The target is a SiaC family regulatory phosphoprotein domain-containing protein from unclassified Bacteroidota.

Target sequence: MKPLIIEPTFDTPEIVLDKQKGHFSFSGRSMPENPKEFFNPIIEWIDSYMKNPLNETHVIFKLEYFNTVSSRRIMEILEQFSELLNSGNKIKIDWYYEENDLDMKKAGEEFSIIVGIPIETLIVN

Starting nanobody, numbered sequentially along the chain: QVQLVESGGGLVQPGRSLRLSCAASGYDLGNAYRAWYRQAPGKQRELVASISFSGKLNYADSVKGRFTISRDNGKNTVYLQMNSLKPEDTAVYYCNVNRGHYWGQGTQVTVSS

In silico complex, binder last:
Amino acid sequence: MKPLIIEPTFDTPEIVLDKQKGHFSFSGRSMPENPKEFFNPIIEWIDSYMKNPLNETHVIFKLEYFNTVSSRRIMEILEQFSELLNSGNKIKIDWYYEENDLDMKKAGEEFSIIVGIPIETLIVN
Amino acid sequence: QVQLVESGGGLVQPGRSLRLSCAASGYDLGNAYRAWYRQAPGKQRELVASISFSGKLNYADSVKGRFTISRDNGKNTVYLQMNSLKPEDTAVYYCNVNRGHYWGQGTQVTVSS
């Protein structure tokens, strides 16, 4: 399965989805001008991954900012990963926040409740 | 803090219908994942139905085609429509949020002639 690697821009996050290396990360700022065009390939890649996932999946979010449209897309992505819980696969979601960005910490906690997936919130060092 | 209150249980004859409701308070759940579980005497609690954030539905095989889960976000409420009830459906039914993190007190459903 080919990795999906998207380079960051000022308005869009870096995406690394690599099954072979076991690396799954979302970092930077998310306010894409065309959210459907940006997120659809990511959602499609994850759909394919779920057909034959790793025994343990570790996903890292290090987002500096995201707008309301991205918030909904992030929750859809988290829901895709939550399907691992239905099949007995292990999932670990790490949600990083800057020490002075308690709104980002709260967002991770709220997404955990809304999606029904455990999320660990961690301070960026 | 989320509080969940189930209602709509009761004693019914086989073949009849019931509609369970679970109202949430203390937090607006919106499209949050919600599920119904049930526990019969002497048995472990089992998943009956769930509805995900995106609206994906999941049903236990034993209830598929007879039960329907739905939600009303304006009322912060999730429902379980139970048709063609059988004696095997007799259990306490529990509303659940966050995959076991928040539970209601349960409502009794008894199907007996």

All structures and binding changes here are computational predictions, not experimental observations.

Q: Is the nanobody's Phe53Asp mutant predicted to bind the target less well than the starting design?

A: Yes, less well, so the starting design remains the incumbent. Phe53 in CDR2 rests against target Arg72, Met75 and Ile114, whereas the aspartate mutant cannot be placed reliably. A small, charged side chain is probably a poor replacement for a ring covering a largely hydrophobic patch.

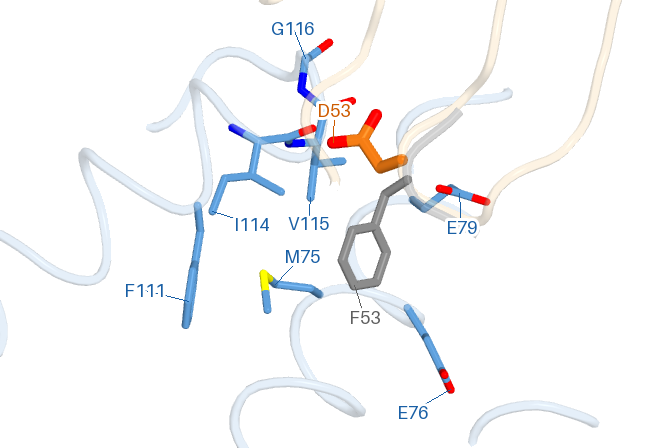
Phe53Asp is overlaid on the earlier pose, with the old side chain gray, the new one orange and target residues, including Met75, Glu79 and Ile114, blue. These views use one predicted model apiece and draw its polar contacts as dashes; the text goes by what most predictions agree on, which may be fewer bonds.

Q: If we introduce Asn31Pro, should we expect the binder to improve?

A: Yes, improvement is expected, and this mutant becomes the incumbent. Neither residue at this CDR1 position keeps a steady hold on the target, so contacts do not explain the gain. Proline restricts the backbone and may favor a useful loop shape.

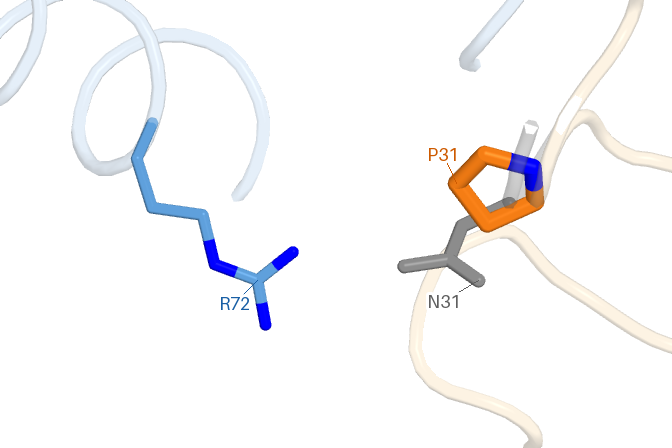
Asn31Pro is shown with target Arg72.

Q: With Asn98Ser, would you predict a stronger or weaker binder?

A: Neither; it is comparable, and the incumbent stays. Asn98 in CDR3 lies against target Ile113, while serine only grazes target Ser112, Ile113 and Gly116. The asparagine's packing therefore seems to bring little net benefit.

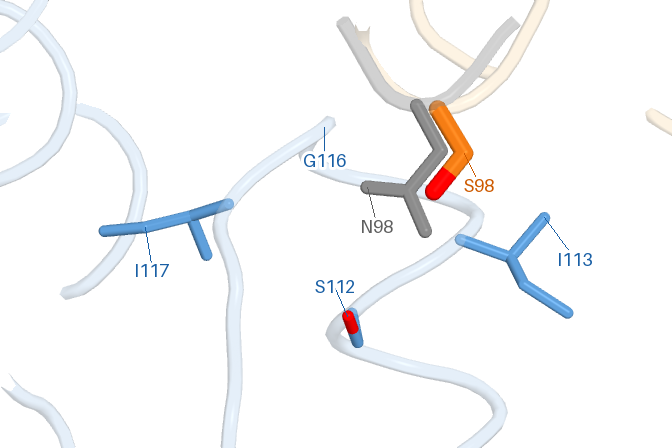
Asn98Ser is shown with target Ser112, Ile113 and Gly116.

Q: With Arg99Tyr, is the binder predicted to become less sticky toward the target?

A: Yes, far less sticky, and arginine stays. Arg99 in CDR3 packs against target Leu85 and Gly116 and hydrogen-bonds to target Asn86 and the Gly116 backbone. The tyrosine mutant has no dependable pose. A rigid ring probably cannot reproduce the combination of a flexible stem and a tip rich in hydrogen-bond donors.

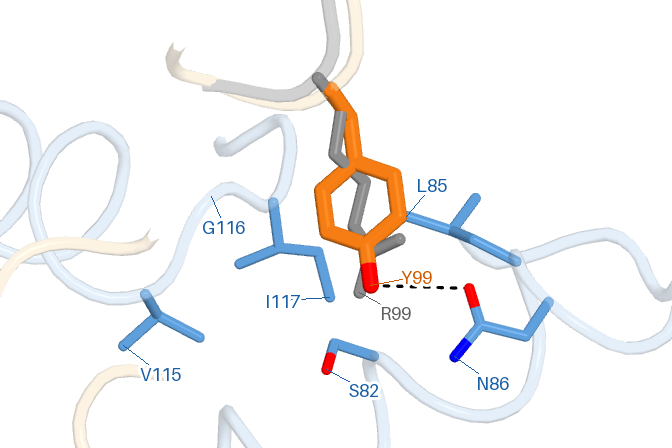
Arg99Tyr is shown with target Leu85, Asn86 and Gly116.

Q: Does Arg99Thr make the modelled binder stickier?

A: No, less sticky, so it is set aside. Threonine keeps a hydrogen bond to the backbone of target Gly116, but loses the packing and the bond to target Asn86. It appears too short to span the site as arginine does.

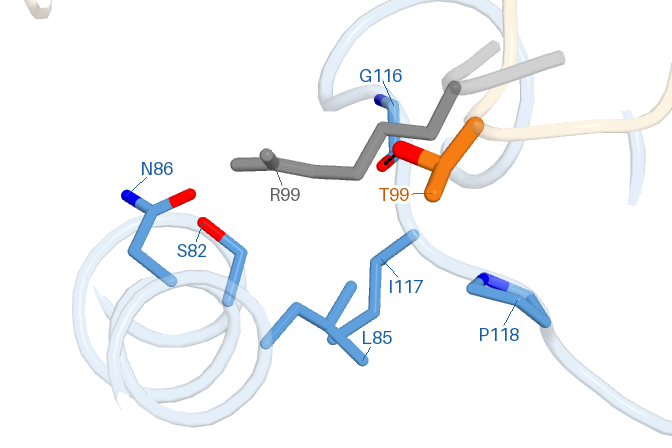
Arg99Thr is shown with target Leu85, Asn86 and Gly116.

Q: What's the binding verdict on Leu29Gly?

A: Unfavorable: weaker binding is predicted, and leucine stays. Leu29 in CDR1 only brushes target Ile113, and glycine makes no lasting contact. So light a touch may not explain the whole decline; glycine could also loosen the loop.

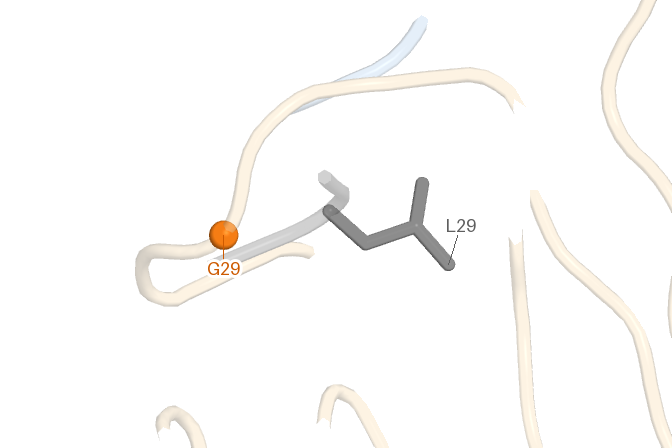
Leu29Gly is shown with the old binder overlaid on the new pose and no target residue close enough to draw.

Q: Is the Asn98Gly mutant predicted to bind less well than the incumbent?

A: No, it is predicted to bind better, and Gly98 joins Pro31 in the incumbent. Asparagine's packing against target Ile113 gives way to light contact with Ile113 and Gly116. Meanwhile, binder His101 gains a hydrogen bond to target Ser112 and settles against Ser112 and Ile113. Since serine brings no gain, the benefit may require removing the side chain entirely, or a backbone shape that glycine adopts most easily.

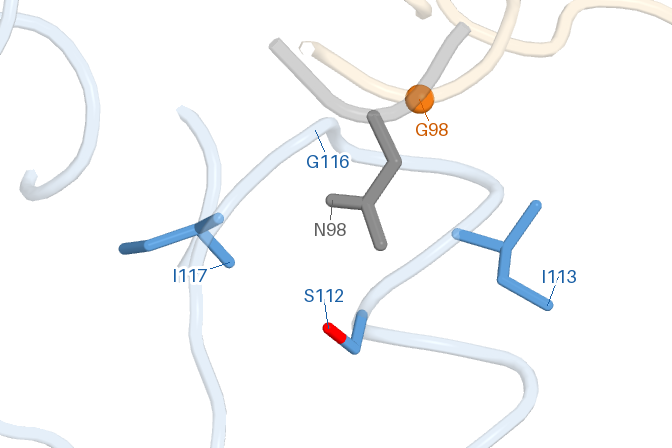
Asn98Gly is shown with target Ser112, Ile113 and Gly116.

Q: If we introduce Tyr33Val, should we expect the binder to improve?

A: No, expect a large decline; tyrosine is retained. Tyr33 in CDR1 makes a backbone-to-backbone hydrogen bond with target Ile114 and leans on Gly116. Valine holds neither contact, and the pose shifts. Binder Ser54 loses its hydrogen bonds to target Glu79, and binder Lys56 its salt bridge to target Glu83. New contacts, from binder Tyr27 to target Ile114 and from binder Asp28 to target Lys106 and Glu110, do not compensate. Valine has the same backbone groups, so the ring probably helps hold them in position.

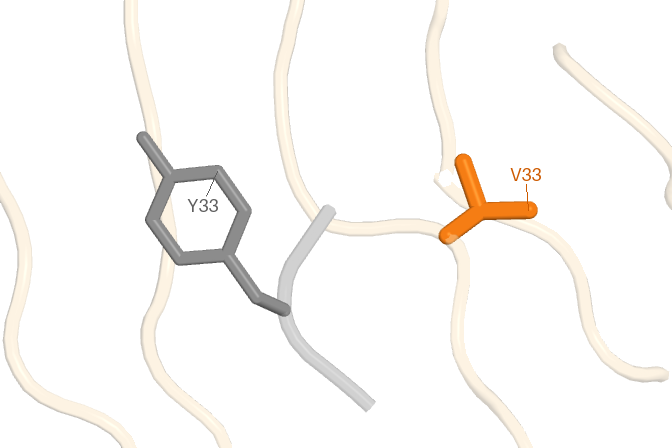
Tyr33Val is shown with the old binder overlaid on the new pose and no target residue close enough to draw.

Q: With Gly98Lys, would you predict a stronger or weaker binder?

A: Weaker, so the incumbent stands. Where glycine skims target Ile113 and Gly116, lysine presses on Ser112, and binder His101 loses its hydrogen bond and packing. Binder Tyr27 picks up target Ile113, but apparently not enough to offset the histidine's loss.

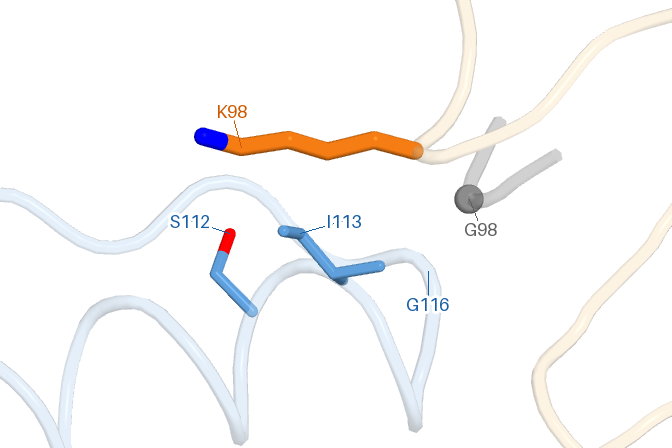
Gly98Lys is shown with target Ser112, Ile113 and Gly116.

Q: With Gly100Thr, is the binder predicted to become less sticky toward the target?

A: No, stickier, and Thr100 is carried forward. This CDR3 position has no persistent target contact before or after, leaving the gain unexplained by contacts. Threonine may limit the loop's flexibility between binder Arg99 and His101, which both engage the target.

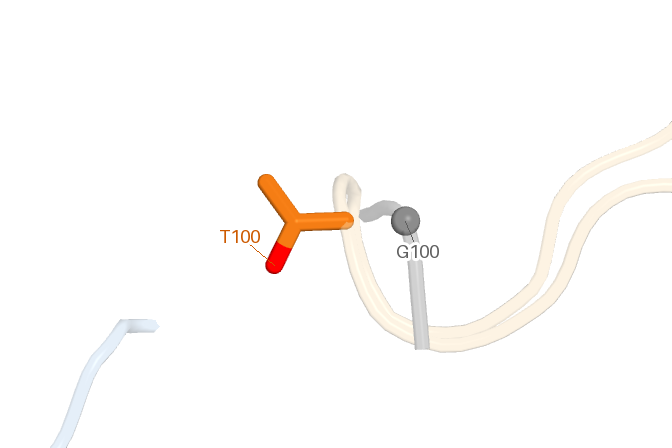
Gly100Thr is shown with no target residue close enough to draw.

Q: Does Gly98Leu make the modelled binder stickier?

A: No, far less sticky, and glycine stays. Leucine replaces glycine's light touch with packing against target Ser112, Gly116 and Ile117. However, binder His101 loses its hold on Ser112, and binder Phe53 loses a backbone hydrogen bond to target Glu79. The added bulk seems to buy local contact at the expense of the wider fit.

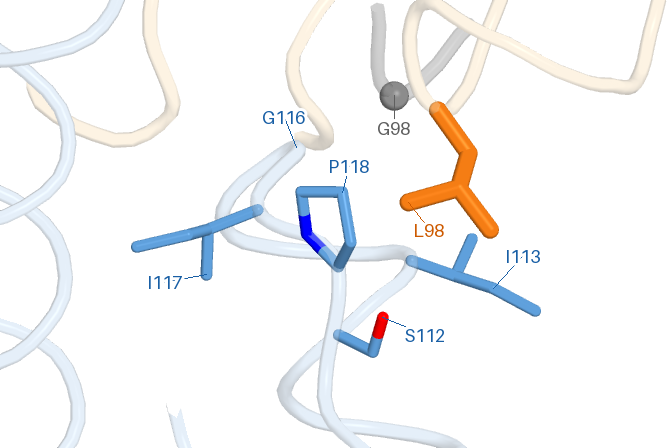
Gly98Leu is shown with target Ser112, Gly116 and Ile117.

Q: What's the binding verdict on Arg99Lys?

A: Unfavorable: predicted binding weakens, and the incumbent is unchanged. Lysine still meets target Gly116, but loses the contact with Leu85 and the hydrogen bonds to Asn86 and the Gly116 backbone. Binder Phe53 gains contact with target Glu76 without making up the difference. Together with the tyrosine and threonine mutants, this suggests that the site needs arginine's reach and hydrogen-bond geometry, beyond positive charge alone.

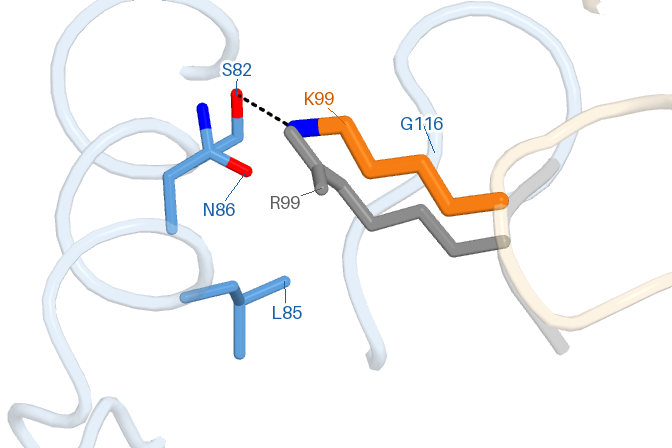
Arg99Lys is shown with target Leu85, Asn86 and Gly116.

Q: Is the Ala32Gly mutant predicted to bind less well than the incumbent?

A: No, it is predicted to bind better and becomes the incumbent. Ala32 in CDR1 sits against target Ile114, which glycine hardly reaches. In exchange, binder Leu29 now packs against target Glu110, Ile113 and Ile114. Removing a methyl group may let the loop bring this larger hydrophobic side chain onto the helix.

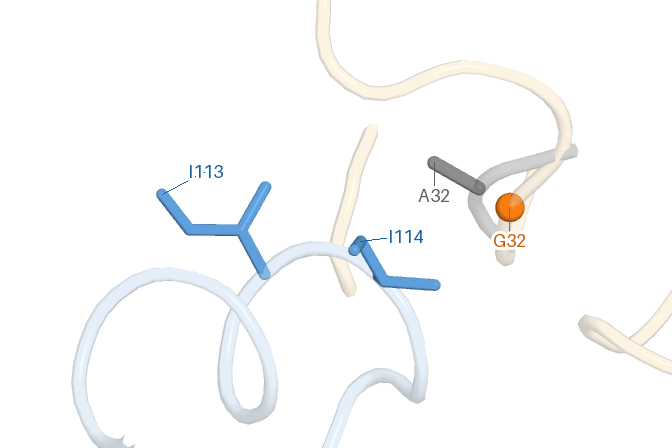
Ala32Gly is shown with target Ile113 and Ile114.

Q: If we introduce Gly98Arg, should we expect the binder to improve?

A: No, expect a steep decline; the substitution is dropped. Glycine lightly touches target Ser112, Ile113 and Gly116, while the arginine mutant yields no trustworthy pose. Crowding is a plausible cause, given the lysine and leucine results here.

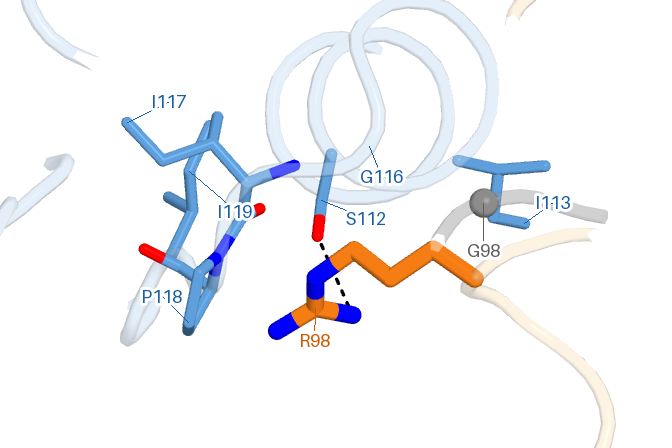
Gly98Arg is shown with target Ser112, Ile113 and Gly116.

Q: With Gly98Ile, would you predict a stronger or weaker binder?

A: Much weaker, so glycine remains. Its close approach to target Ser112, Ile113 and Gly116 gives way to a pose too uncertain to interpret. Both charged and hydrophobic replacements fare poorly, which points to size or backbone shape more than polarity.

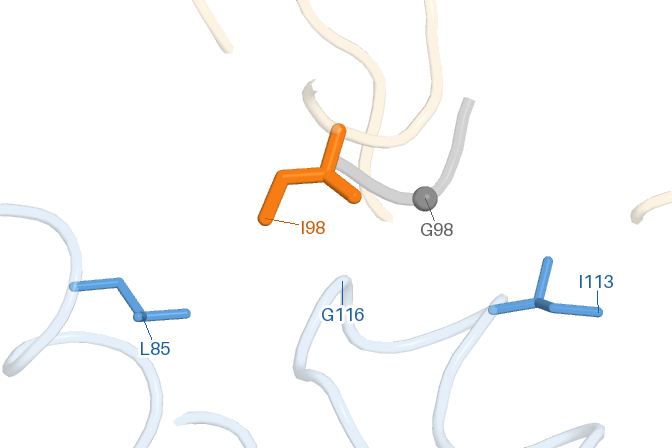
Gly98Ile is overlaid on the earlier pose, with target Leu85, Ile113 and Gly116.

Q: With His101Ala, is the binder predicted to become less sticky toward the target?

A: Yes, less sticky, and histidine is kept. His101 in CDR3 hydrogen-bonds to target Ser112 and rests on Ser112 and Ile113; alanine merely grazes Ile113. A methyl group can neither form that bond nor cover the same surface, which likely accounts for the decline.

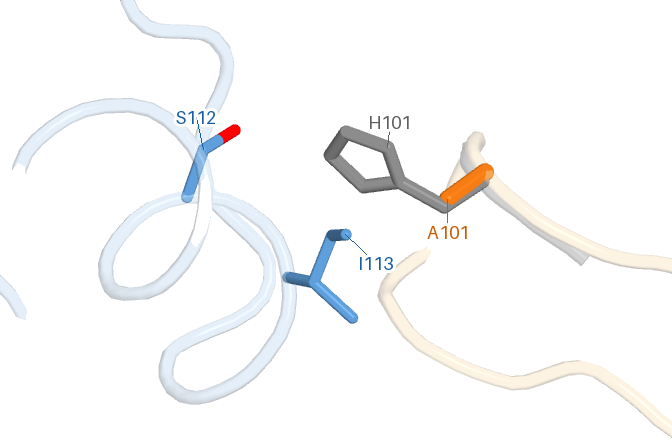
His101Ala is shown with target Ser112 and Ile113.

Q: Does Tyr102Leu make the modelled binder stickier?

A: No, less sticky, and the incumbent holds. Tyr102 in CDR3 lies against target Ile113, whereas leucine finds no stable contact. Binder His101 also loses its hydrogen bond and packing, suggesting that the tyrosine ring both covers the target and helps position its neighbor.

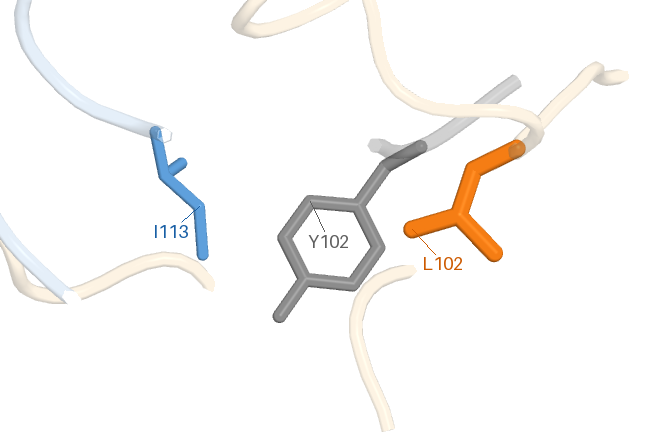
Tyr102Leu is shown with target Ile113.

The best design carries Asn31Pro, Ala32Gly, Asn98Gly and Gly100Thr. It has a confidently modelled interface and is predicted to bind far better than the starting nanobody.

Final sequence: QVQLVESGGGLVQPGRSLRLSCAASGYDLGPGYRAWYRQAPGKQRELVASISFSGKLNYADSVKGRFTISRDNGKNTVYLQMNSLKPEDTAVYYCNVGRTHYWGQGTQVTVSS

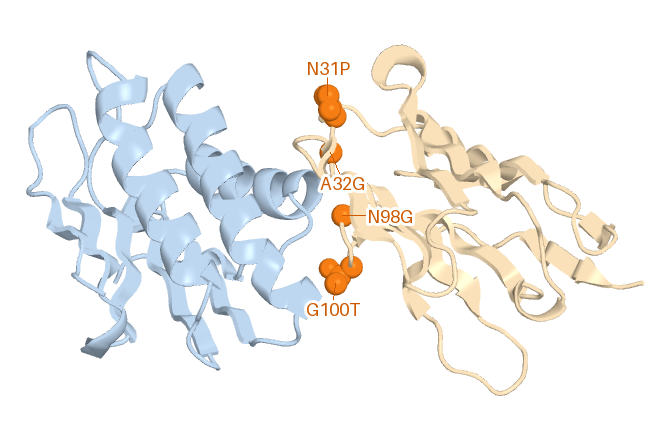
The whole final complex is shown with the target pale blue, the binder pale orange and the side chains that differ from the start as orange spheres.

The predictions favor a binder that covers the target's helical hydrophobic patch with large nonpolar or aromatic side chains: binder Leu29 on target Ile113 and Ile114, Phe53 on target Met75 and Ile114, and Tyr102 on target Ile113. Binder Tyr33 appears to anchor the pose at target Ile114 and Gly116.

Around this patch, they favor matched polar groups. Binder Ser52 and Ser54 hydrogen-bond to target Glu79, Lys56 pairs with target Glu83, Arg99 bridges target Asn86 and Gly116, and His101 engages target Ser112. They also favor glycine at binder positions 32 and 98, apparently to let nearby side chains settle, and Pro31 and Thr100, possibly for loop shape.

The changes to avoid in the binder are bulk at 98, aspartate at 53, replacing Arg99 even with lysine, and trimming Leu29, Tyr33, His101 or Tyr102.